The target is a 4-fold beta flower domain-containing protein from Chloroflexota.

Target sequence: MITETPLVPIYMTNGDVGAFMAYPYIFNCEGEWIGWVSSDRIIYSTHGHYVGWLAEGPRILRKLADGYNRPRMDIIPPFTLRIKPPAISPLAPMMPELTFGEMDVLLDRPDMMPPVDFGELREDMD

Starting minibinder: QPVRGVLEIDPRGVTKEMLERLIDEYEKGDYSEEEKRLFMSVINAVREAYEEKLKMEAEEELNQ

Folding the sequences together gives this model.
Amino acid sequence: MITETPLVPIYMTNGDVGAFMAYPYIFNCEGEWIGWVSSDRIIYSTHGHYVGWLAEGPRILRKLADGYNRPRMDIIPPFTLRIKPPAISPLAPMMPELTFGEMDVLLDRPDMMPPVDFGELREDMD
Amino acid sequence: QPVRGVLEIDPRGVTKEMLERLIDEYEKGDYSEEEKRLFMSVINAVREAYEEKLKMEAEEELNQ
Repeated sequence: MITETPLVPIYMTNGDVGAFMAYPYIFNCEGEWIGWVSSDRIIYSTHGHYVGWLAEGPRILRKLADGYNRPRMDIIPPFTLRIKPPAISPLAPMMPELTFGEMDVLLDRPDMMPPVDFGELREDMD
Repeated sequence: QPVRGVLEIDPRGVTKEMLERLIDEYEKGDYSEEEKRLFMSVINAVREAYEEKLKMEAEEELNQ
């Protein structure tokens, strides 16, 4: 099934689009599911690991000093959802400079938000 | 600044329980009005896929 839906571009600090949000789900530019945003604007990976937060831009930011011992979130998997990204990349808005100790996840550590094959969701190692 | 995109859903992967969990999160979460509109757009698409799944299952029963 195919339906038209609003997508929110998520930018990288260099001005390029790094992902798209079909709220609350986040997809990479290939249209694959890579994460979720909570009501507190916290970003989690497809396995529920803490990534960072949805910052102005929007961008996905993380503190360099953040640990990896935060509780995992129980994510509602997006069934078998994909997106078809728009053909035209939107221009990035003006965004604040990164503050000391911040990093841009999609730019610097995209490995923190890997895609997951939907067929593997029920067989994956939890 | 949302843009118009396309959401692709395999109806066979949609369950009633997953749809109910999405609606529950939508109602319980402290979302802004804009976030609620965006979330409801996804919920509506998932609901339509669930209805399509039920049609497919009904057609399969008739062919048996």

All structures and binding outcomes here were computed, not measured.

## Mutant 1: D30N

According to the structural model, the binder substitution D30N left binding essentially unaffected. This loop residue only grazed target S39, as either aspartate or asparagine, so its charge seemed to matter little here. The starting design remained the reference.

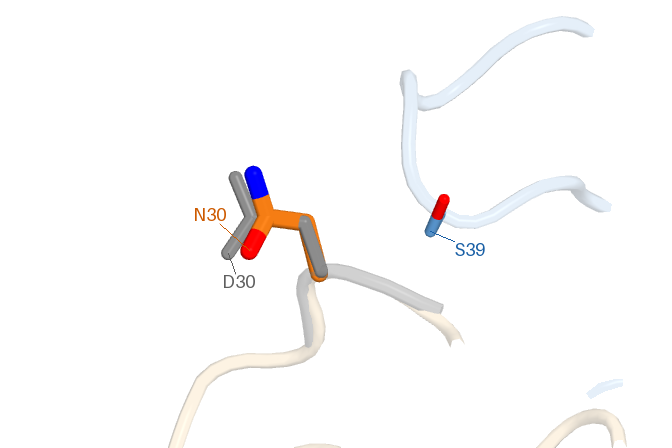
D30N beside target S39, with the old side chain gray, the new one orange and target residues blue. Only one of the repeated predictions is pictured each time, with dashes for its possible hydrogen bonds; the text counts only contacts that most of the models share.

## Mutant 2: E35I

For predicted binding, E35I was inconsequential. The glutamate, in the binder's second helix, had packed on target Y23 and formed a salt bridge with target R41. Isoleucine kept the packing and gave up the bridge, which suggested that the charge pair was dispensable. Elsewhere, binder A45 reached target T3 while binder L38 lost target Y23.

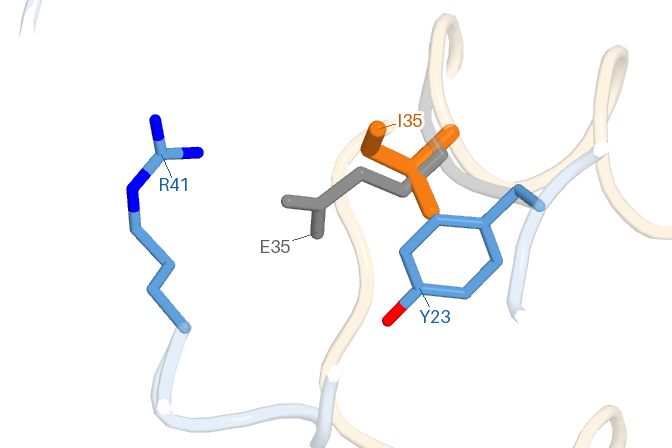
E35I with target Y23 and R41.

## Mutant 3: E48Q

E48Q gave no real change in modelled binding. Both side chains lay against target M1 from the second helix, a contact that needs no charge. A salt bridge also appeared between binder R21 and target D74, without evident benefit.

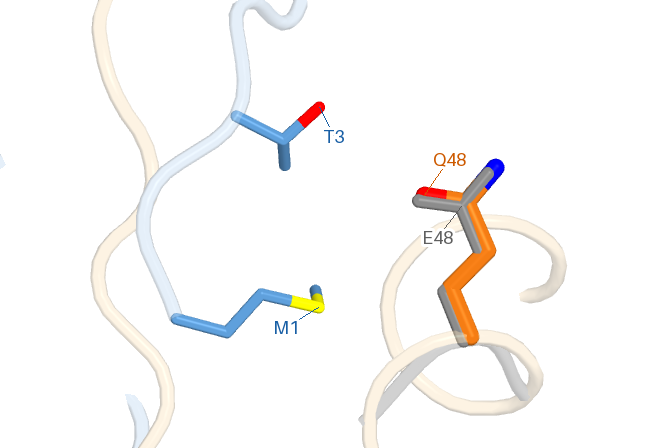
E48Q with target M1 and T3.

## Mutant 4: D30E

The D30E mutant was predicted to bind about as strongly as the reference. The extra methylene lengthened the acidic side chain, but it still just brushed target S39.

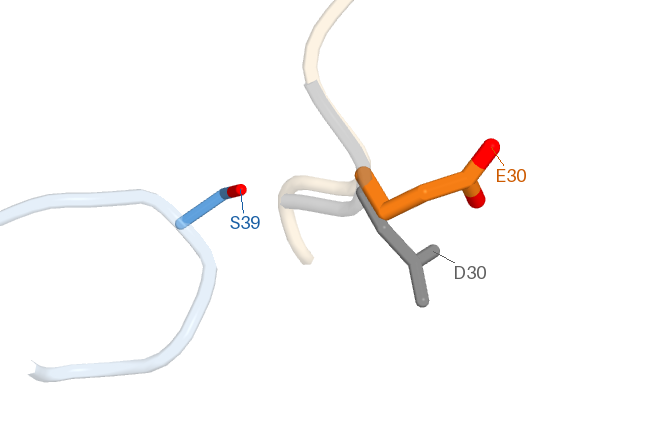
D30E beside target S39.

## Mutant 5: A49I

In the model, A49I decreased binding. Isoleucine packed on target M1 from the second helix, as alanine had, but the surrounding contacts shifted. Binder E48 lost target M1 and binder V3 lost target P9, while binder P2, E8 and A45 picked up target V8, I2 and T3, respectively. The bulkier, branched side chain may have changed how the helix sat against the target's N-terminus.

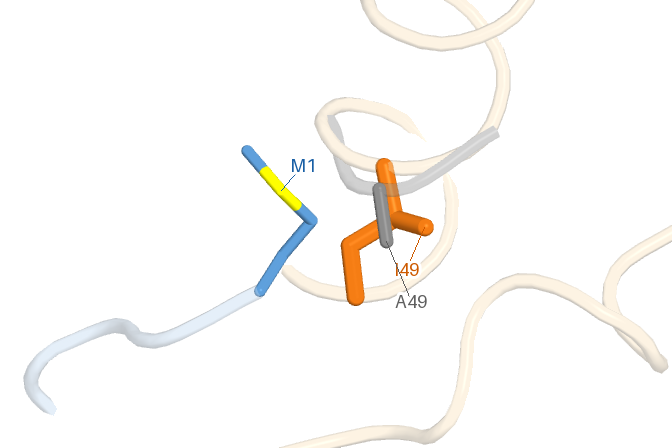
A49I against target M1.

## Mutant 6: E8Y

E8Y was neutral for predicted binding. This position lies in the binder's strand, which hydrogen-bonded to target strands on both sides. Tyrosine kept the backbone bond and packing with target R82 and spread onto target I2, I83 and K84, while binder V6 lost its packing on K84. The ring may partly have traded one contact for another.

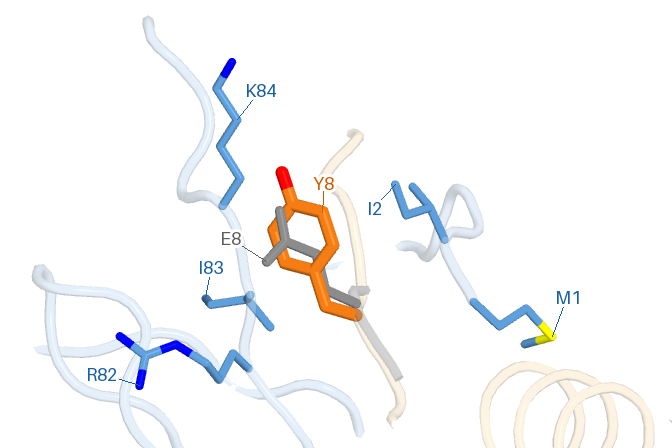
E8Y among target M1, I2, R82, I83 and K84.

## Mutant 7: F39Q

F39Q made a worse binder in the prediction. From the second helix, phenylalanine had covered target Y23 and P24, whereas glutamine reached only Y23. Binder V42 also lost target Y25. New contacts from binder V3 to target F20 and binder L22 to target P24 did not compensate, probably because a flexible amide is a poor substitute for an aromatic face against these two rings.

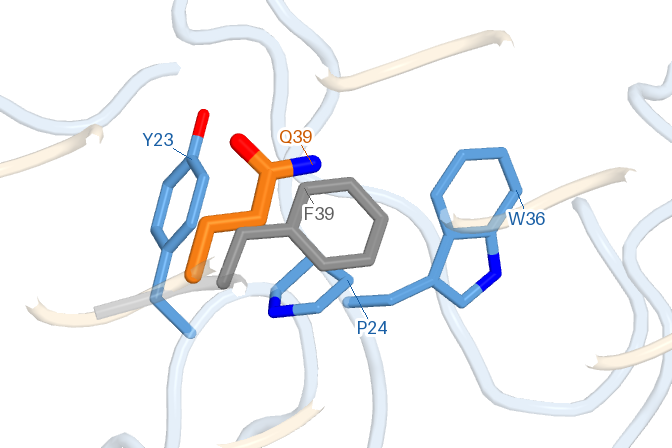
F39Q with target Y23, P24 and W36.

## Mutant 8: V6P

With V6P, computed binding was stronger than in the reference. Like valine, proline packed on target K84 and made a backbone hydrogen bond to it, necessarily through its carbonyl, since proline has no amide hydrogen. Binder P2 gained target V8, binder E8 gained target I2, and binder V3 lost target P9. Those same shifts had accompanied A49I, so they hardly explained the gain. Proline may instead have held the strand in a shape suited to pairing. This mutant became the reference.

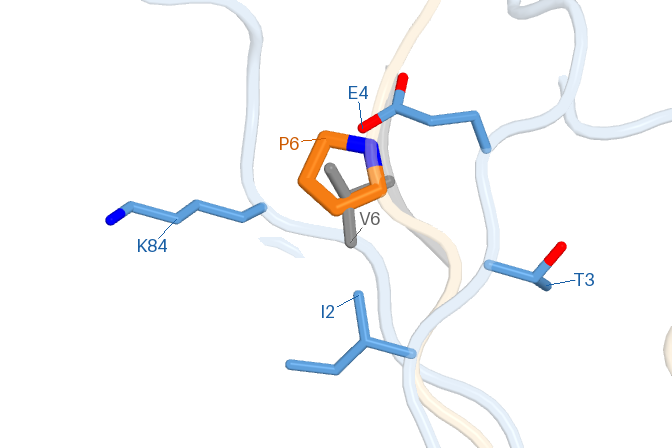
V6P with target I2, T3, E4 and K84.

## Mutant 9: E48Q

According to the model, E48Q also left binding unaffected on the V6P background. Glutamine again took over the packing on target M1, consistent with the charge contributing little.

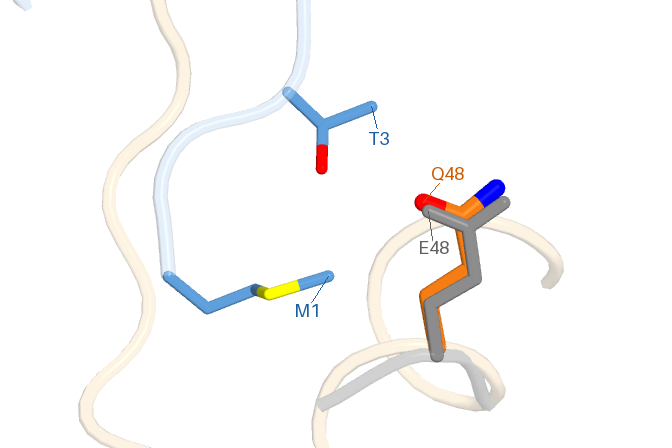
E48Q on the V6P background, with target M1 and T3.

## Mutant 10: A49E

For predicted binding, A49E was harmful. Alanine had sat against target M1, but glutamate scarcely met it. New contacts from binder P6, E8 and D10 to target I2, R82 and F118, respectively, did not make up for this. With both a hydrophobic and a charged replacement faring worse, small size seemed the likeliest virtue of alanine.

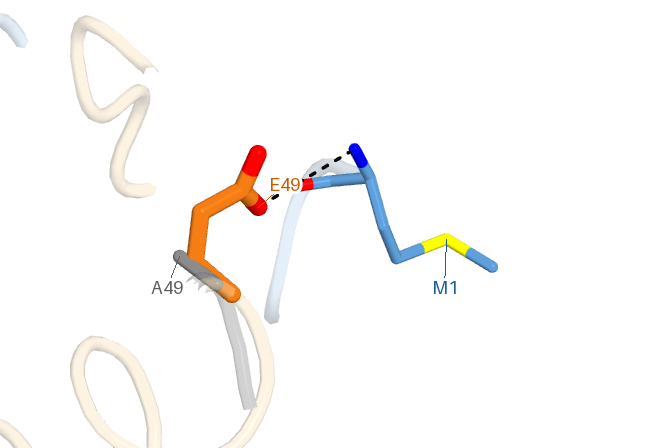
A49E near target M1.

## Mutant 11: E25Q

E25Q brought no appreciable change in computed binding. In the reference, this residue of the first helix only skimmed target S39, and glutamine instead skimmed target I76. So peripheral a side chain apparently had little to gain or lose by becoming neutral.

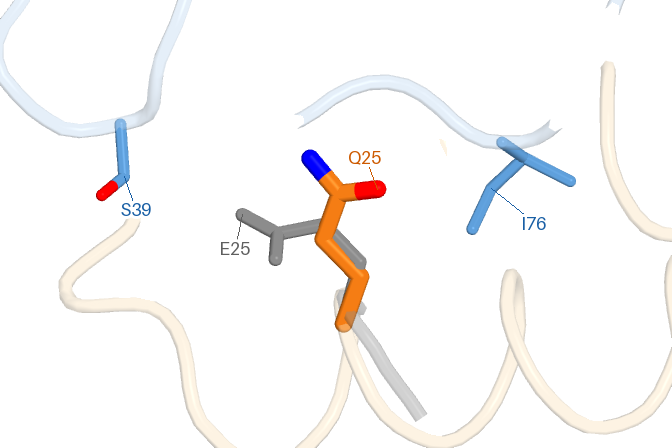
E25Q with target S39 and I76.

## Mutant 12: L38E

In the L38E mutant, predicted binding was far weaker than in the reference. Leucine had packed from the second helix onto target P6 and Y23. Glutamate made only glancing contact with these and target V8, and binder E35 lost its packing on Y23 too. A carboxylate is costly to strip of water, and this largely nonpolar patch probably offered little in return.

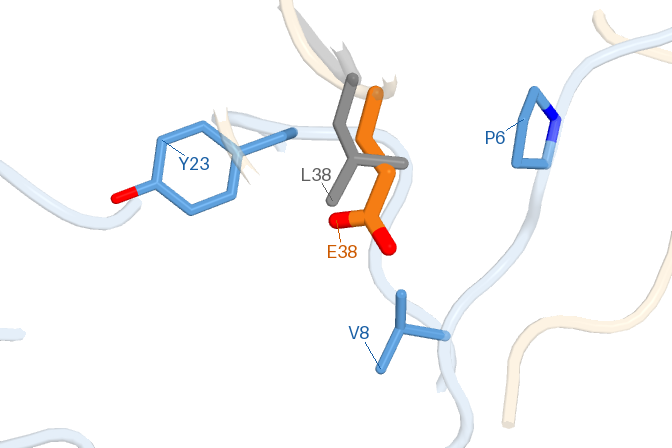
L38E with target P6, V8 and Y23.

## Mutant 13: S41K

The model indicated that S41K decreased binding sharply. Serine, about one helical turn beyond binder L38, had rested against target P6. The mutant could not be placed on the target with confidence, so no lysine contacts could be assigned. Plausibly, there was no room for a long, charged side chain where the helix came close to the target's strand.

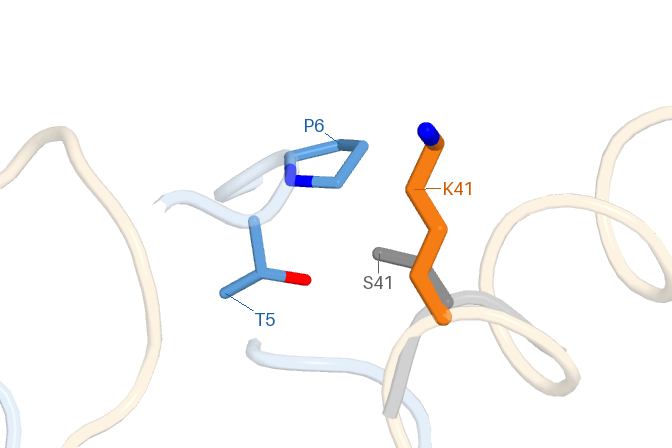
S41K laid onto the reference's pose, beside target T5 and P6.

## Mutant 14: P2Y

For modelled binding, P2Y was beneficial. Proline, just ahead of the binder's strand, had touched only target V8. Tyrosine packed on both target V8 and P6, and binder E8 gained packing on target R82. The broad ring likely helped by covering more of the nonpolar surface next to binder L38. This mutant, carrying V6P and P2Y, became the reference.

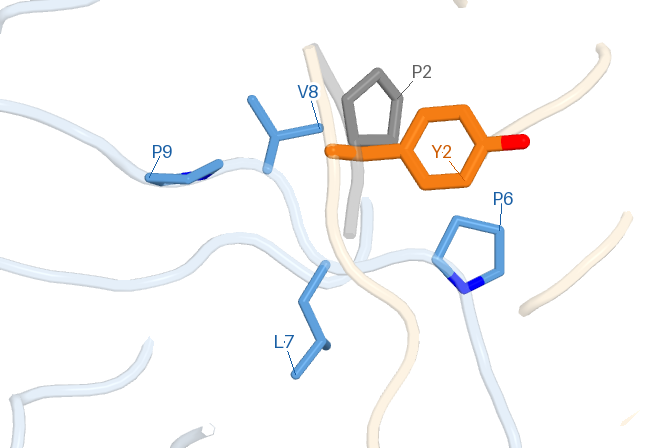
P2Y with target P6, L7, V8 and P9.

## Mutant 15: R21D

R21D yielded a worse predicted binder. Arginine had reached from the first helix to pack on target I76, while aspartate made no lasting contact. The loss probably reflected the shorter reach, since arginine's aliphatic stem can lie along a hydrophobic residue, although the reversed charge may also have contributed.

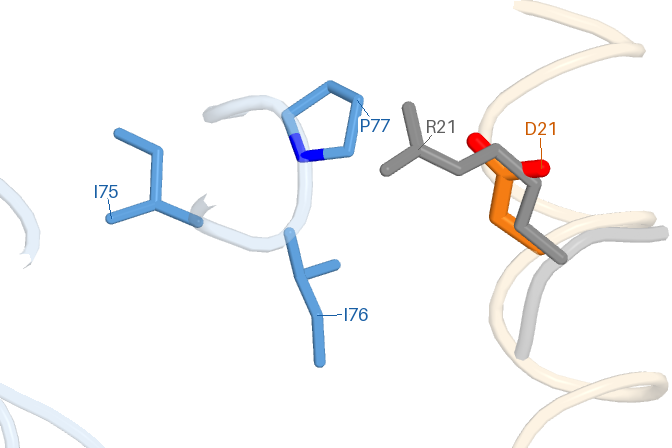
R21D near target I75, I76 and P77.

## Mutant 16: D30N

With D30N on the new background, predicted binding was weaker than in the reference. Aspartate had barely reached target S39, whereas the asparagine's backbone hydrogen-bonded to it. That added bond did not explain the decline. The same substitution had been neutral in the starting design, so its effect may depend on the rest of the binder.

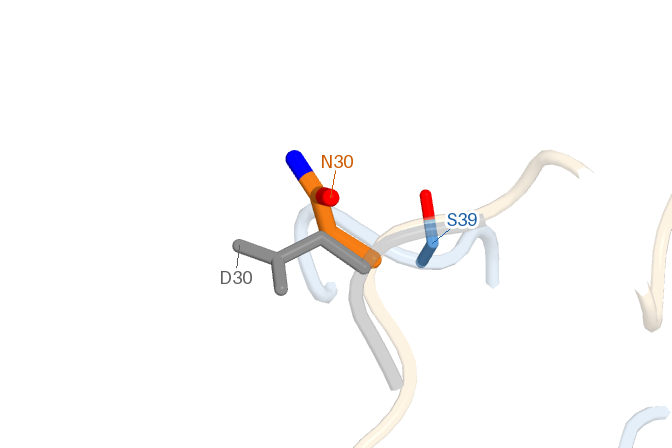
D30N on the P2Y and V6P background, beside target S39.

## Mutant 17: L38P

According to the prediction, L38P greatly decreased binding. Proline still touched target P6 and Y23, as leucine had. Elsewhere, binder L7 lost target L81, binder L22 gained target P24, and binder Y31 hydrogen-bonded to the backbone of target S39. Proline disrupts helical hydrogen bonding and offers less nonpolar bulk, so it may have distorted the helix and filled the site poorly. Together with L38E, this pointed to a need for a sizeable hydrophobic residue that suits a helix.

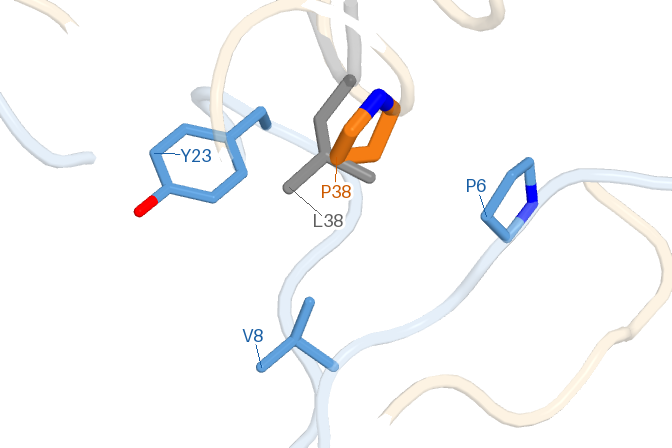
L38P with target P6, V8 and Y23.

## Mutant 18: G29N

G29N was detrimental to computed binding, and the reference was retained. Glycine had hardly touched target S39, while asparagine packed on it, so lost contact was not the explanation. The loop between the binder's helices may rely on glycine's backbone freedom.

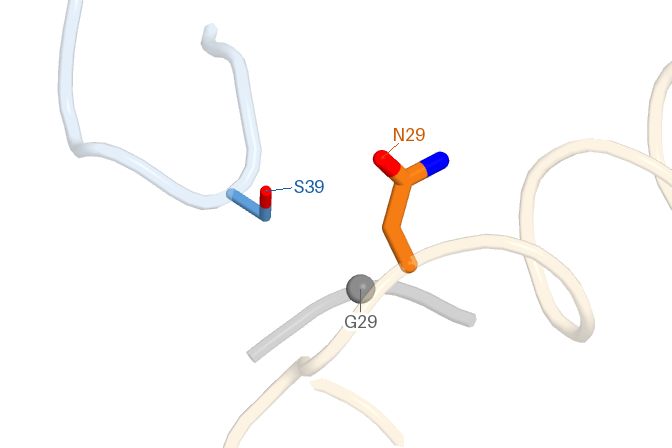
G29N beside target S39.

## What the predictions favor

The best design carried P2Y and V6P, and was predicted to bind far better than the starting one, with a confidently modelled interface.

Final sequence: QYVRGPLEIDPRGVTKEMLERLIDEYEKGDYSEEEKRLFMSVINAVREAYEEKLKMEAEEELNQ

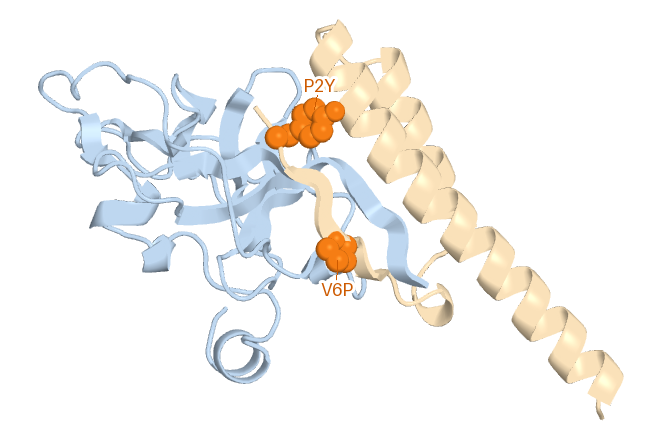
The final complex, with the target pale blue, the binder pale orange and the side chains that differ from the start as orange spheres.

The predictions favor a binder strand that pairs on both sides. Binder V3, G5, L7 and I9 made backbone hydrogen bonds with target L7, T5, T3 and M1, while binder P6 and E8 bonded to target K84 and R82. Proline was preferred to valine at binder position 6, and tyrosine to proline at position 2, where it covered target P6 and V8.

The second helix supplied much of the packing. Here the models favor leucine at binder position 38 against target P6 and Y23, an aromatic ring at 39 against target Y23 and P24, and small residues at 41 and 49, facing target P6 and M1. Binder V42, never varied, covered target A22 and Y25. In the first helix, a long side chain at 21 appeared useful for reaching target I76.

The changes to avoid were a charge or proline at binder position 38, lysine at 41, glutamine at 39, larger residues at 49 and aspartate at 21. The loop's G29 and D30 were also best left alone. Removing the charge at binder position 8, 25, 35 or 48 made little predicted difference, and extra contacts alone were no guarantee of improvement.